# Designing a minibinder against a bacterial DUF4276 protein

A lone isoleucine stands out among the mostly polar and charged residues of this site on a bacterial DUF4276 family protein. A 66-residue minibinder was edited against it, and each candidate was compared with the running best. Structures and binding outcomes alike came from computation, and nothing was measured.

Target sequence: MKLVFLLEEESMKHFLDGILPKILPPDVGFITVPHEGKSDLQKSVPIKLRAWKEPGVKFVIVQDQDTGDCRELKRKLVELCGDTTQEVLIRIACHELEAWYFGDLEAVSKAYGKNITVLAKKKQYRVPDDIISPKRELKKYLPEHQQISGAKRIAQYIDINRNTSESFQALVSGVRKLIS

Starting binder: MTDEEIDEFFDENYDEFYKIASEEKEKDKGSGVSRANYIYAAALKKGLPPIPYPLSYEEVKEILNQ

Computed backbone of the complex, before any changes:
């Protein structure tokens, strides 16, 4: 069995490359395919589903919500999949990947060698998926944070079970069900 | 506002913003726009300086009906 992840952008690819070995059994392979934004991802979905004919492949589409309506975005992705016979999981992540990092500030602290776990006590950071501009907020405390290198570094220390982001746990839960 | 002033602003007002956001999002049940955007609109209305963070859903119903 192999999972093909169709992703909106490169930092999500590097993050998932680091955490998927923590989620998947050793006999389940994966490929992460980054895109150049929402429009590029959406164009790619029907093409990949039609062309990727390897037996035992299942697809996971992860698109960021940004300012969009998550129900409308999911409906559009379902429409783009069409009448495919392949199994497809669709997940709308919250705005920015950094929301998932706020769900595990212990991992972030280890990645950067700076203890910022106290930030979880601040009201504005208490619910990771509700944080206003989480990338900007993270850079306020970690100005050295960059999207690609940060994704690689933080993913090393993520504890799948510790992360308090609901959208992160929804992805993990959906992937586990997909391979069951 | 300084970072310290922003922290105090949220310490004082966040529960109100969260309540406003949750109530308005419930009224807009046909909308899947994130609660973060509703919270930001409530914060803007209370005096948070704007940041480069997109709103949408008609700039969260024109900043929560003014």
């Amino acid at each position: 069995m192999k999972l093909v992840f169709l992703l909106e952008e490169e930092s999500m690819k590097h993050f998932l490359d680091g955490i998927l070995p923590k989620i998947l059994p050793p006999d389940v392979g994966f490929i992460t395919v980054p895109h150049e934004g929402k429009s590029d991802l959406q164009k790619s979905v029907p093409i990949k589903l039609r062309a990727w004919k390897e037996p035992g492949v299942k697809f996971v589409i992860v698109q960021d919500q940004d300012t969009g309506d998550c129900r409308e975005l999911k409906r559009k992705l379902v429409e783009l999949c069409g009448d495919t016979t392949q199994e497809v999981l669709i997940r709308i992540a919250c705005h920015e990947l950094e929301a998932w990092y706020f769900g595990d500030l212990e991992a972030v602290s280890k990645a950067y060698g700076k203890n910022i776990t106290v930030l979880a006590k601040k009201k504005q950071y208490r619910v990771p998926d509700d944080i206003i501009s989480p990338k900007r907020e993270l850079k306020k405390y970690l100005p050295e944070h960059q999207q690609i290198s940060g994704a690689k570094r933080i993913a090393q220390y993520i504890d799948i079970n510790r992360n308090t982001s609901e959208s992160f746990q929804a992805l993990v839960s959906g992937v586990r069900k997909l391979i069951s | 506002m300084t970072d310290e002033e922003i922290d105090e602003f949220f310490d004082e007002n966040y529960d109100e913003f969260y309540k406003i956001a949750s109530e308005e999002k419930e009224k807009d049940k046909g909308s899947g726009v994130s609660r973060a955007n509703y919270i930001y609109a409530a914060a803007l209305k209370k005096g948070l300086p704007p940041i480069p963070y997109p709103l949408s859903y008609e700039e969260v119903k024109e900043i929560l009906n003014q």

Initially, binder Phe10, Ile39, Tyr40 and Tyr53 surrounded that isoleucine, target Ile132. The binder's first helix faced target Lys122, Lys123 and Gln124, while its loops approached the target's 65–70 stretch and His95.

## 1. Val33 to Ile, Val60 to Ile

Binder loop residue Val33 only grazed target Gln65, Thr67, Gly68 and Asp69, and Val60 had no lasting target contact. The pair of edits was predicted to be beneficial and became the running best. Ile33 packed against Gly68 and Asp69, while Ile60 stayed uninvolved. The extra carbon at 33 plausibly filled a gap, although neither edit was tested alone.

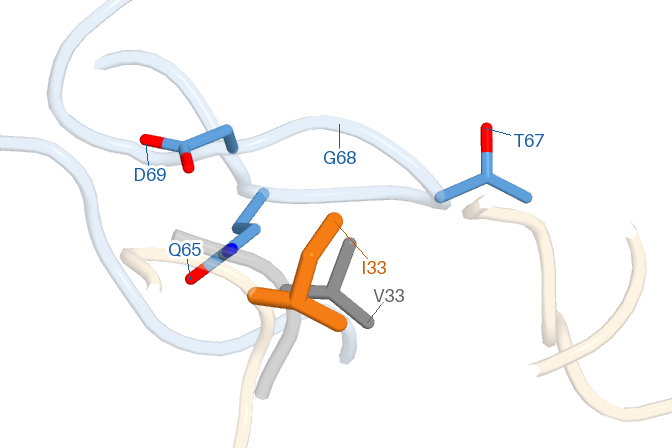
Val33 to Ile near target Gln65, Thr67, Gly68 and Asp69, with the old side chain gray, the new one orange and target residues blue. The close-ups each come from a single predicted structure, whose polar contacts are dashed; the text goes by what most predictions agree on, which may be fewer bonds.

## 2. Pro54 to Gln

In a binder loop, Pro54 rested against target Asp66, Thr67 and His95. The edit was predicted to be neutral and was not kept. Gln54 preserved that packing and hydrogen-bonded to His95, perhaps just offsetting the loss of proline's rigidity.

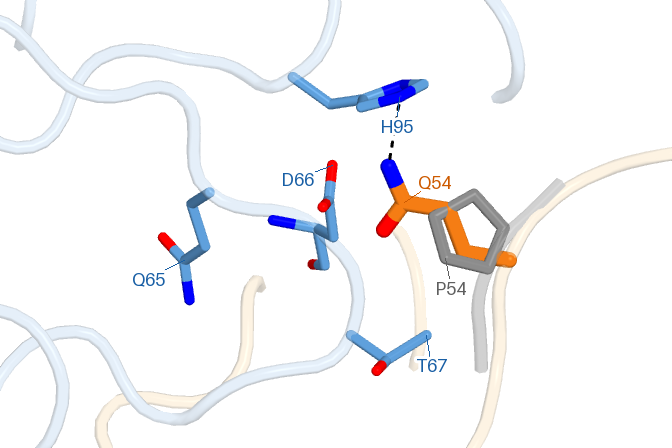
Pro54 to Gln beside target Asp66, Thr67 and His95.

## 3. Ala36 to Ile

Ala36, in the binder's second helix, packed against target Asp130. The modelled interface deteriorated sharply. Ile36 additionally reached target Ile132, but binder Gly32 lost backbone hydrogen bonds to target Gln65 and Asp69. A branched side chain probably crowded this spot.

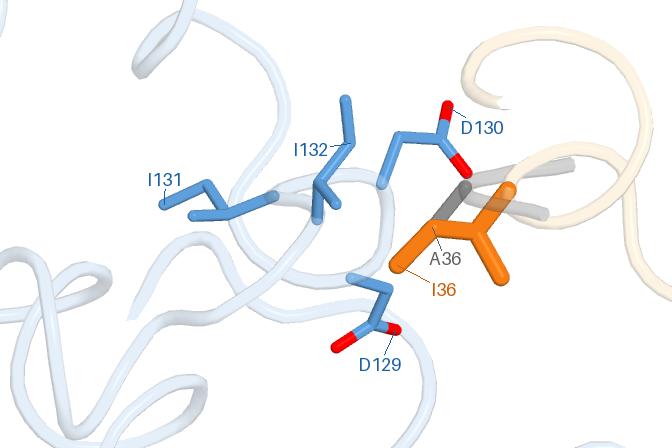
Ala36 to Ile beside target Asp130 and Ile132.

## 4. Tyr53 to Gln

The ring of binder loop residue Tyr53 lay against target His95, Ile132 and Ser133. This candidate scored below the running best. Gln53 merely brushed Ser133, suggesting that a flexible amide could not replace a broad aromatic face.

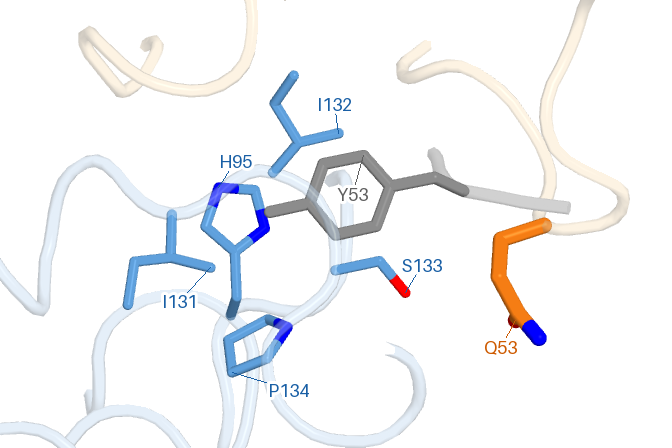
Tyr53 to Gln near target His95, Ile132 and Ser133.

## 5. Leu55 to Ala

Binder loop residue Leu55 made only glancing contact with target Thr67. Shortening it brought a predicted loss. Ala55 packed against Thr67, but binder Tyr53 lost its packing with target His95, and binder Ser56 with Thr67. Leucine may have helped shape the loop.

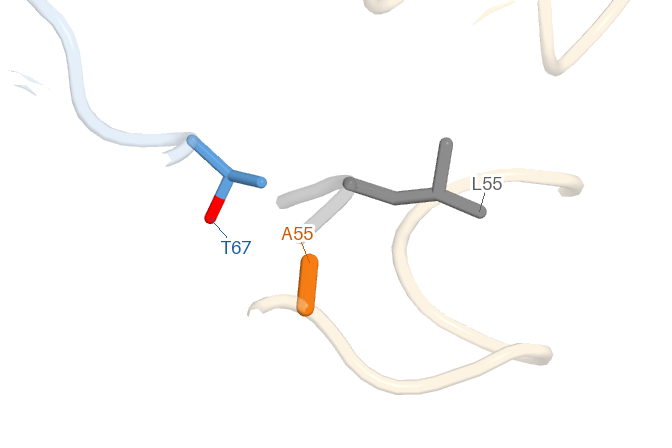
Leu55 to Ala beside target Thr67, with the old binder laid onto the new pose.

## 6. Asp7 to Ser, Ala36 to Ser

Asp7, in the binder's first helix, formed salt bridges with target Lys122 and Lys140 and a hydrogen bond with Gln124. Ala36 sat against target Asp130. Together the edits were predicted to be strongly deleterious. Ser7 hydrogen-bonded to target Gln124, Glu137 and Lys140, and Ser36 touched Asp130 and Ile132. Removing a charge between lysines, or placing a hydroxyl against isoleucine, could each have been costly.

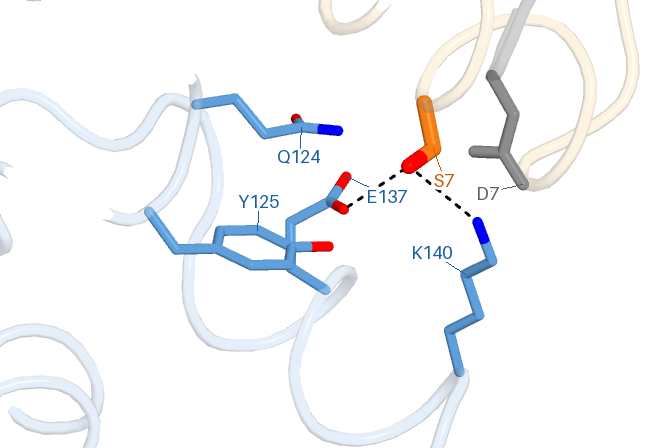
Asp7 to Ser near target Gln124, Glu137 and Lys140, with the old binder laid onto the new pose.

## 7. Tyr53 to Trp

Binder Tyr53 again started against target His95, Ile132 and Ser133. This edit was predicted to be helpful and joined Ile33 and Ile60 in the running best. Trp53 retained that packing, extended it to target Pro134 and hydrogen-bonded to Glu96. The indole likely suited the patch by combining a wider nonpolar face with an NH donor.

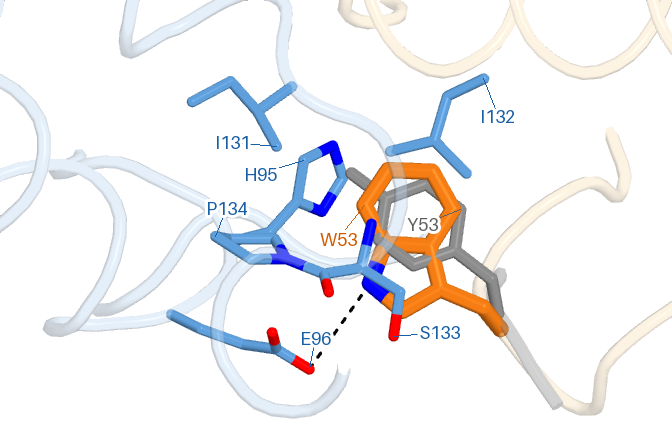
Tyr53 to Trp among target His95, Glu96, Ile132, Ser133 and Pro134.

## 8. Asp3 to Asn, Ser31 to Val

Near the start of the binder's first helix, Asp3 formed a salt bridge with target Lys140, while loop residue Ser31 skimmed target Asp69 and Arg71. The edits were predicted to be harmless but were not adopted. Asn3 still packed against Lys140, and Val31 stayed peripheral. Binder Asp7 took up a salt bridge with that lysine, possibly compensating.

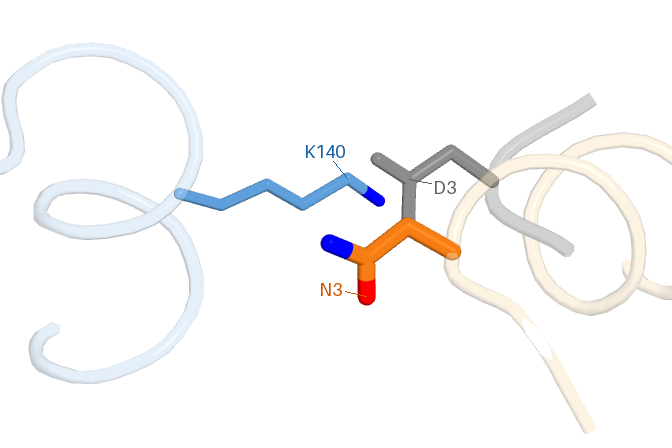
Asp3 to Asn beside target Lys140.

## 9. Ser34 to Thr

Binder loop residue Ser34 touched target Gln65 and His95, hydrogen-bonding to the histidine. The candidate scored level with the running best, which stayed in place. Thr34 made the same contacts, presumably because it kept the hydroxyl, although binder Trp53 lost its hydrogen bond to target Glu96.

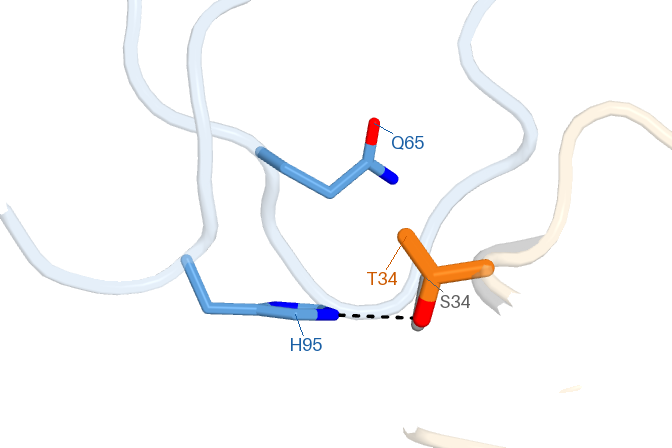
Ser34 to Thr beside target Gln65 and His95.

## 10. Asp15 to Tyr, Ile51 to Asp

Asp15, in the binder's first helix, paired with target Lys123 and Arg126, and loop residue Ile51 leaned on target Arg136. A large predicted loss followed. Tyr15 only packed against Lys123, while Asp51 gained a salt bridge with Arg136. That new pairing apparently could not repay the lost charge at 15, the lost nonpolar bulk at 51, or both.

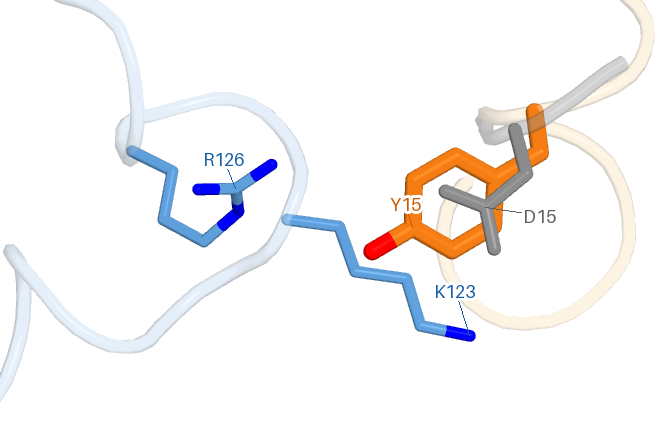
Asp15 to Tyr near target Lys123 and Arg126.

## 11. Asp7 to Glu, Tyr40 to Ala

Binder Asp7 engaged target Lys122 and Gln124, and Tyr40, in the second helix, covered target Ile132. The candidate scored far below the running best. Glu7 kept the Lys122 salt bridge but hydrogen-bonded to target Tyr141 instead of Gln124. Ala40 still touched Ile132, though a methyl group buries much less surface than a ring. Either edit could have been responsible.

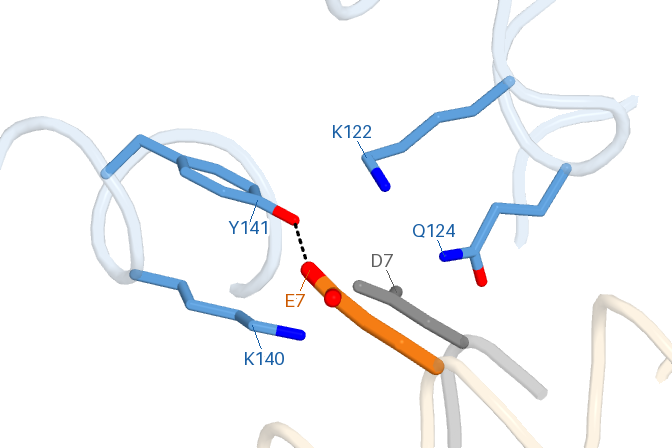
Asp7 to Glu near target Lys122, Gln124 and Tyr141.

## 12. Asp11 to Glu, Tyr40 to Phe

Asp11, in the binder's first helix, had a backbone hydrogen bond with target Lys123, and Tyr40 lay on target Ile132. The modelled interface was essentially unchanged, and neither edit was kept. Glu11 packed against Lys123 and hydrogen-bonded to its backbone. Phe40 still met Ile132, suggesting that the tyrosine hydroxyl was dispensable.

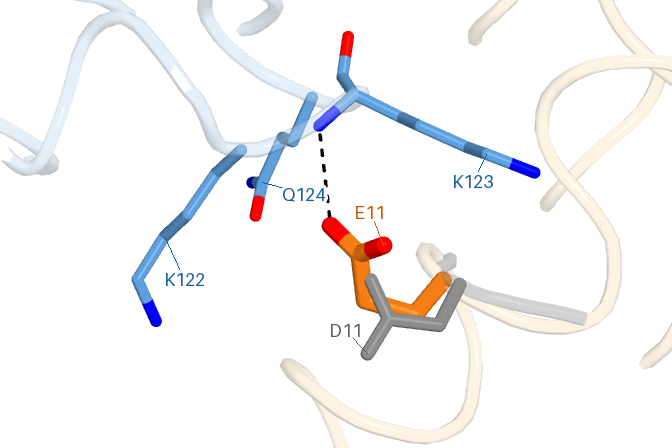
Asp11 to Glu beside target Lys122, Lys123 and Gln124.

## 13. Lys25 to Tyr, Pro54 to Leu

Lys25, in the binder's first helix, had no persistent target contact, whereas Pro54 now touched target His95. The combination was predicted to be very harmful. Tyr25 stayed off the target, and Leu54 packed against Asp66, Thr67 and His95. Elsewhere, binder Gly32 lost its backbone bond to target Cys70, and binder Ile33 its packing. Since glutamine had been tolerated at 54, losing proline alone seemed an insufficient explanation.

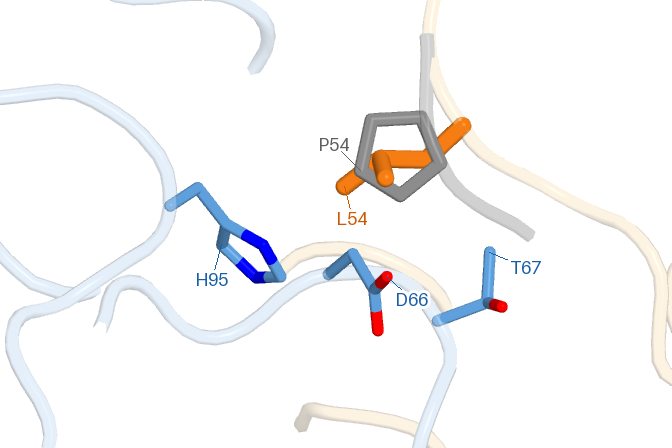
Pro54 to Leu beside target Asp66, Thr67 and His95.

## 14. Phe10 to Ile, Tyr40 to Ile

From the binder's two helices, Phe10 and Tyr40 converged on target Ile132, with Phe10 also touching Gln124. The modelled interface deteriorated markedly. Ile40 still reached Ile132, but Ile10 met only Gln124, and binder Asp7 ended up near the like-charged target Glu137. Branched aliphatic groups probably covered Ile132 less well than the rings, though the edits were not separated.

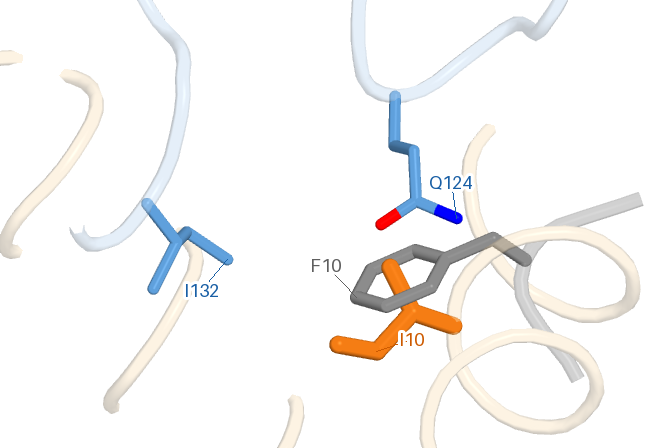
Phe10 to Ile near target Gln124 and Ile132.

## 15. Leu55 to Gln

Binder Leu55 still only grazed target Thr67. The polar replacement was predicted to be deleterious. Gln55 grazed Thr67 too, so its own contacts did not explain the result. As with alanine, weaker support of the binder loop was a possible cause.

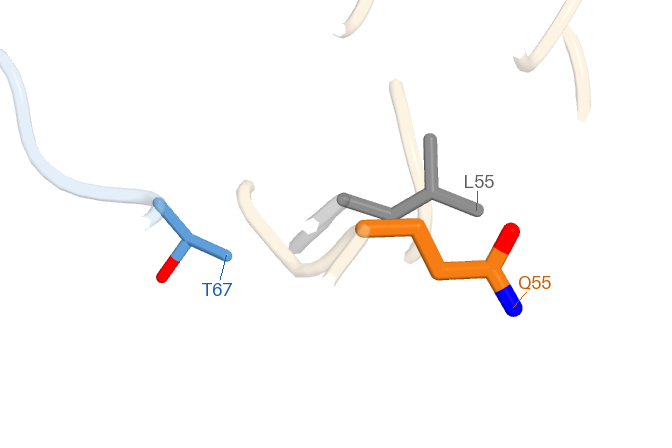
Leu55 to Gln near target Thr67.

## 16. Gly32 to Tyr

Binder loop residue Gly32 made backbone hydrogen bonds with target Asp69 and Cys70. This candidate scored below the running best. Tyr32 packed against Asp69, Cys70 and Arg71 and made a backbone bond with Gln65, but the earlier bonds disappeared. Glycine's flexibility and small size probably allowed that close backbone approach.

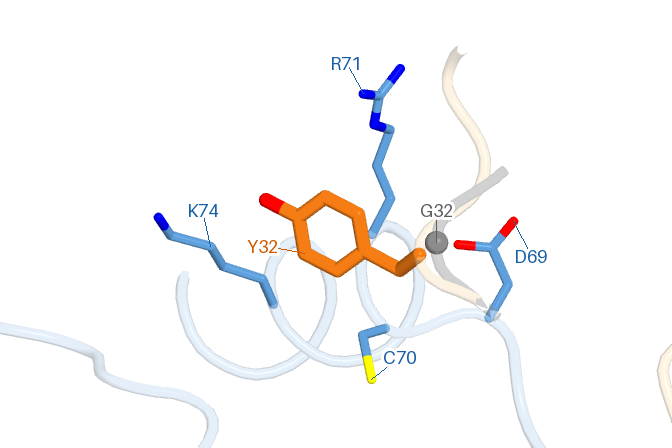
Gly32 to Tyr beside target Asp69, Cys70 and Arg71.

## 17. Tyr14 to Arg, Ser56 to Gln

Tyr14, in the binder's first helix, lay across target Lys123, Gln124 and Arg126, while loop residue Ser56 brushed target Thr67. The predicted loss was large, and the binder shifted position. Arg14 contacted only Lys123, Gln56 hydrogen-bonded to Thr67, and binder Asp15 lost its salt bridge with Lys123. A positive charge likely suited this basic patch poorly, although Gln56 may have contributed.

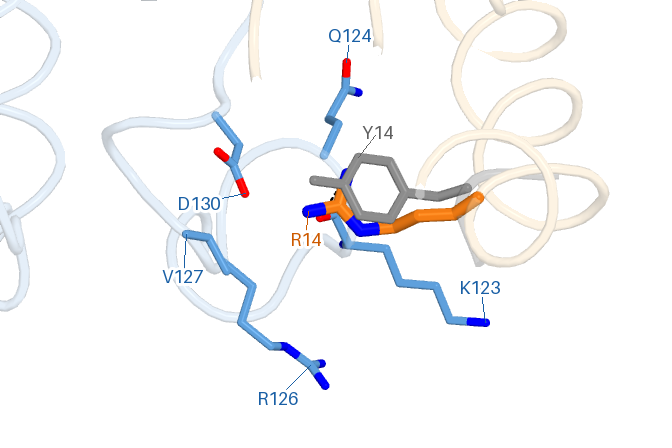
Tyr14 to Arg near target Lys123, Gln124 and Arg126.

## What this target wants

The overall best was candidate 7, carrying Val33 to Ile, Val60 to Ile and Tyr53 to Trp. It scored far above the starting design, with a confidently predicted interface.

Final binder: MTDEEIDEFFDENYDEFYKIASEEKEKDKGSGISRANYIYAAALKKGLPPIPWPLSYEEIKEILNQ

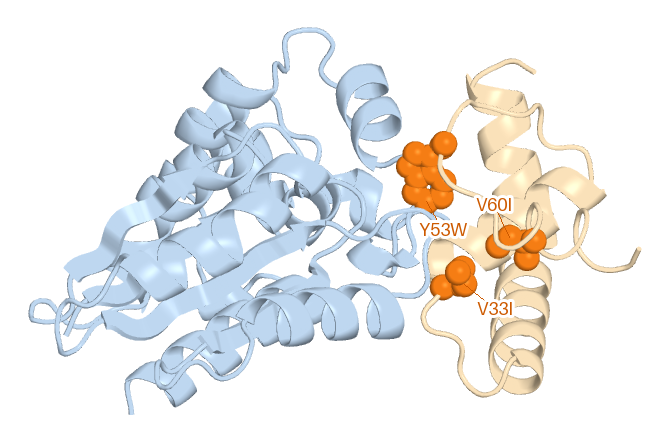
The final complex, with the target pale blue, the binder pale orange and side chains that differ from the start as orange spheres.

The predictions favored a large aromatic at binder position 53, with tryptophan spanning target His95, Ile132, Ser133 and Pro134 and reaching Glu96. Candidates retaining rings at binder 10 and 40 around Ile132 also fared better in the models. Along the target's basic edge, the predictions leaned toward binder Asp7 facing Lys122, and Tyr14 and Asp15 facing Lys123 and Arg126. The evidence for these helix positions came from paired edits and was therefore less certain.

In the binder loops, the models favored Gly32 for backbone bonding, Ile33 against target Gly68 and Asp69, serine or threonine at 34 beside target His95, and Leu55 despite its slight contact. They argued against bulk at 32 or 36, glutamine at 53 and, more tentatively, positive charge at 14. An added contact was often no predicted gain when the existing fit was disturbed.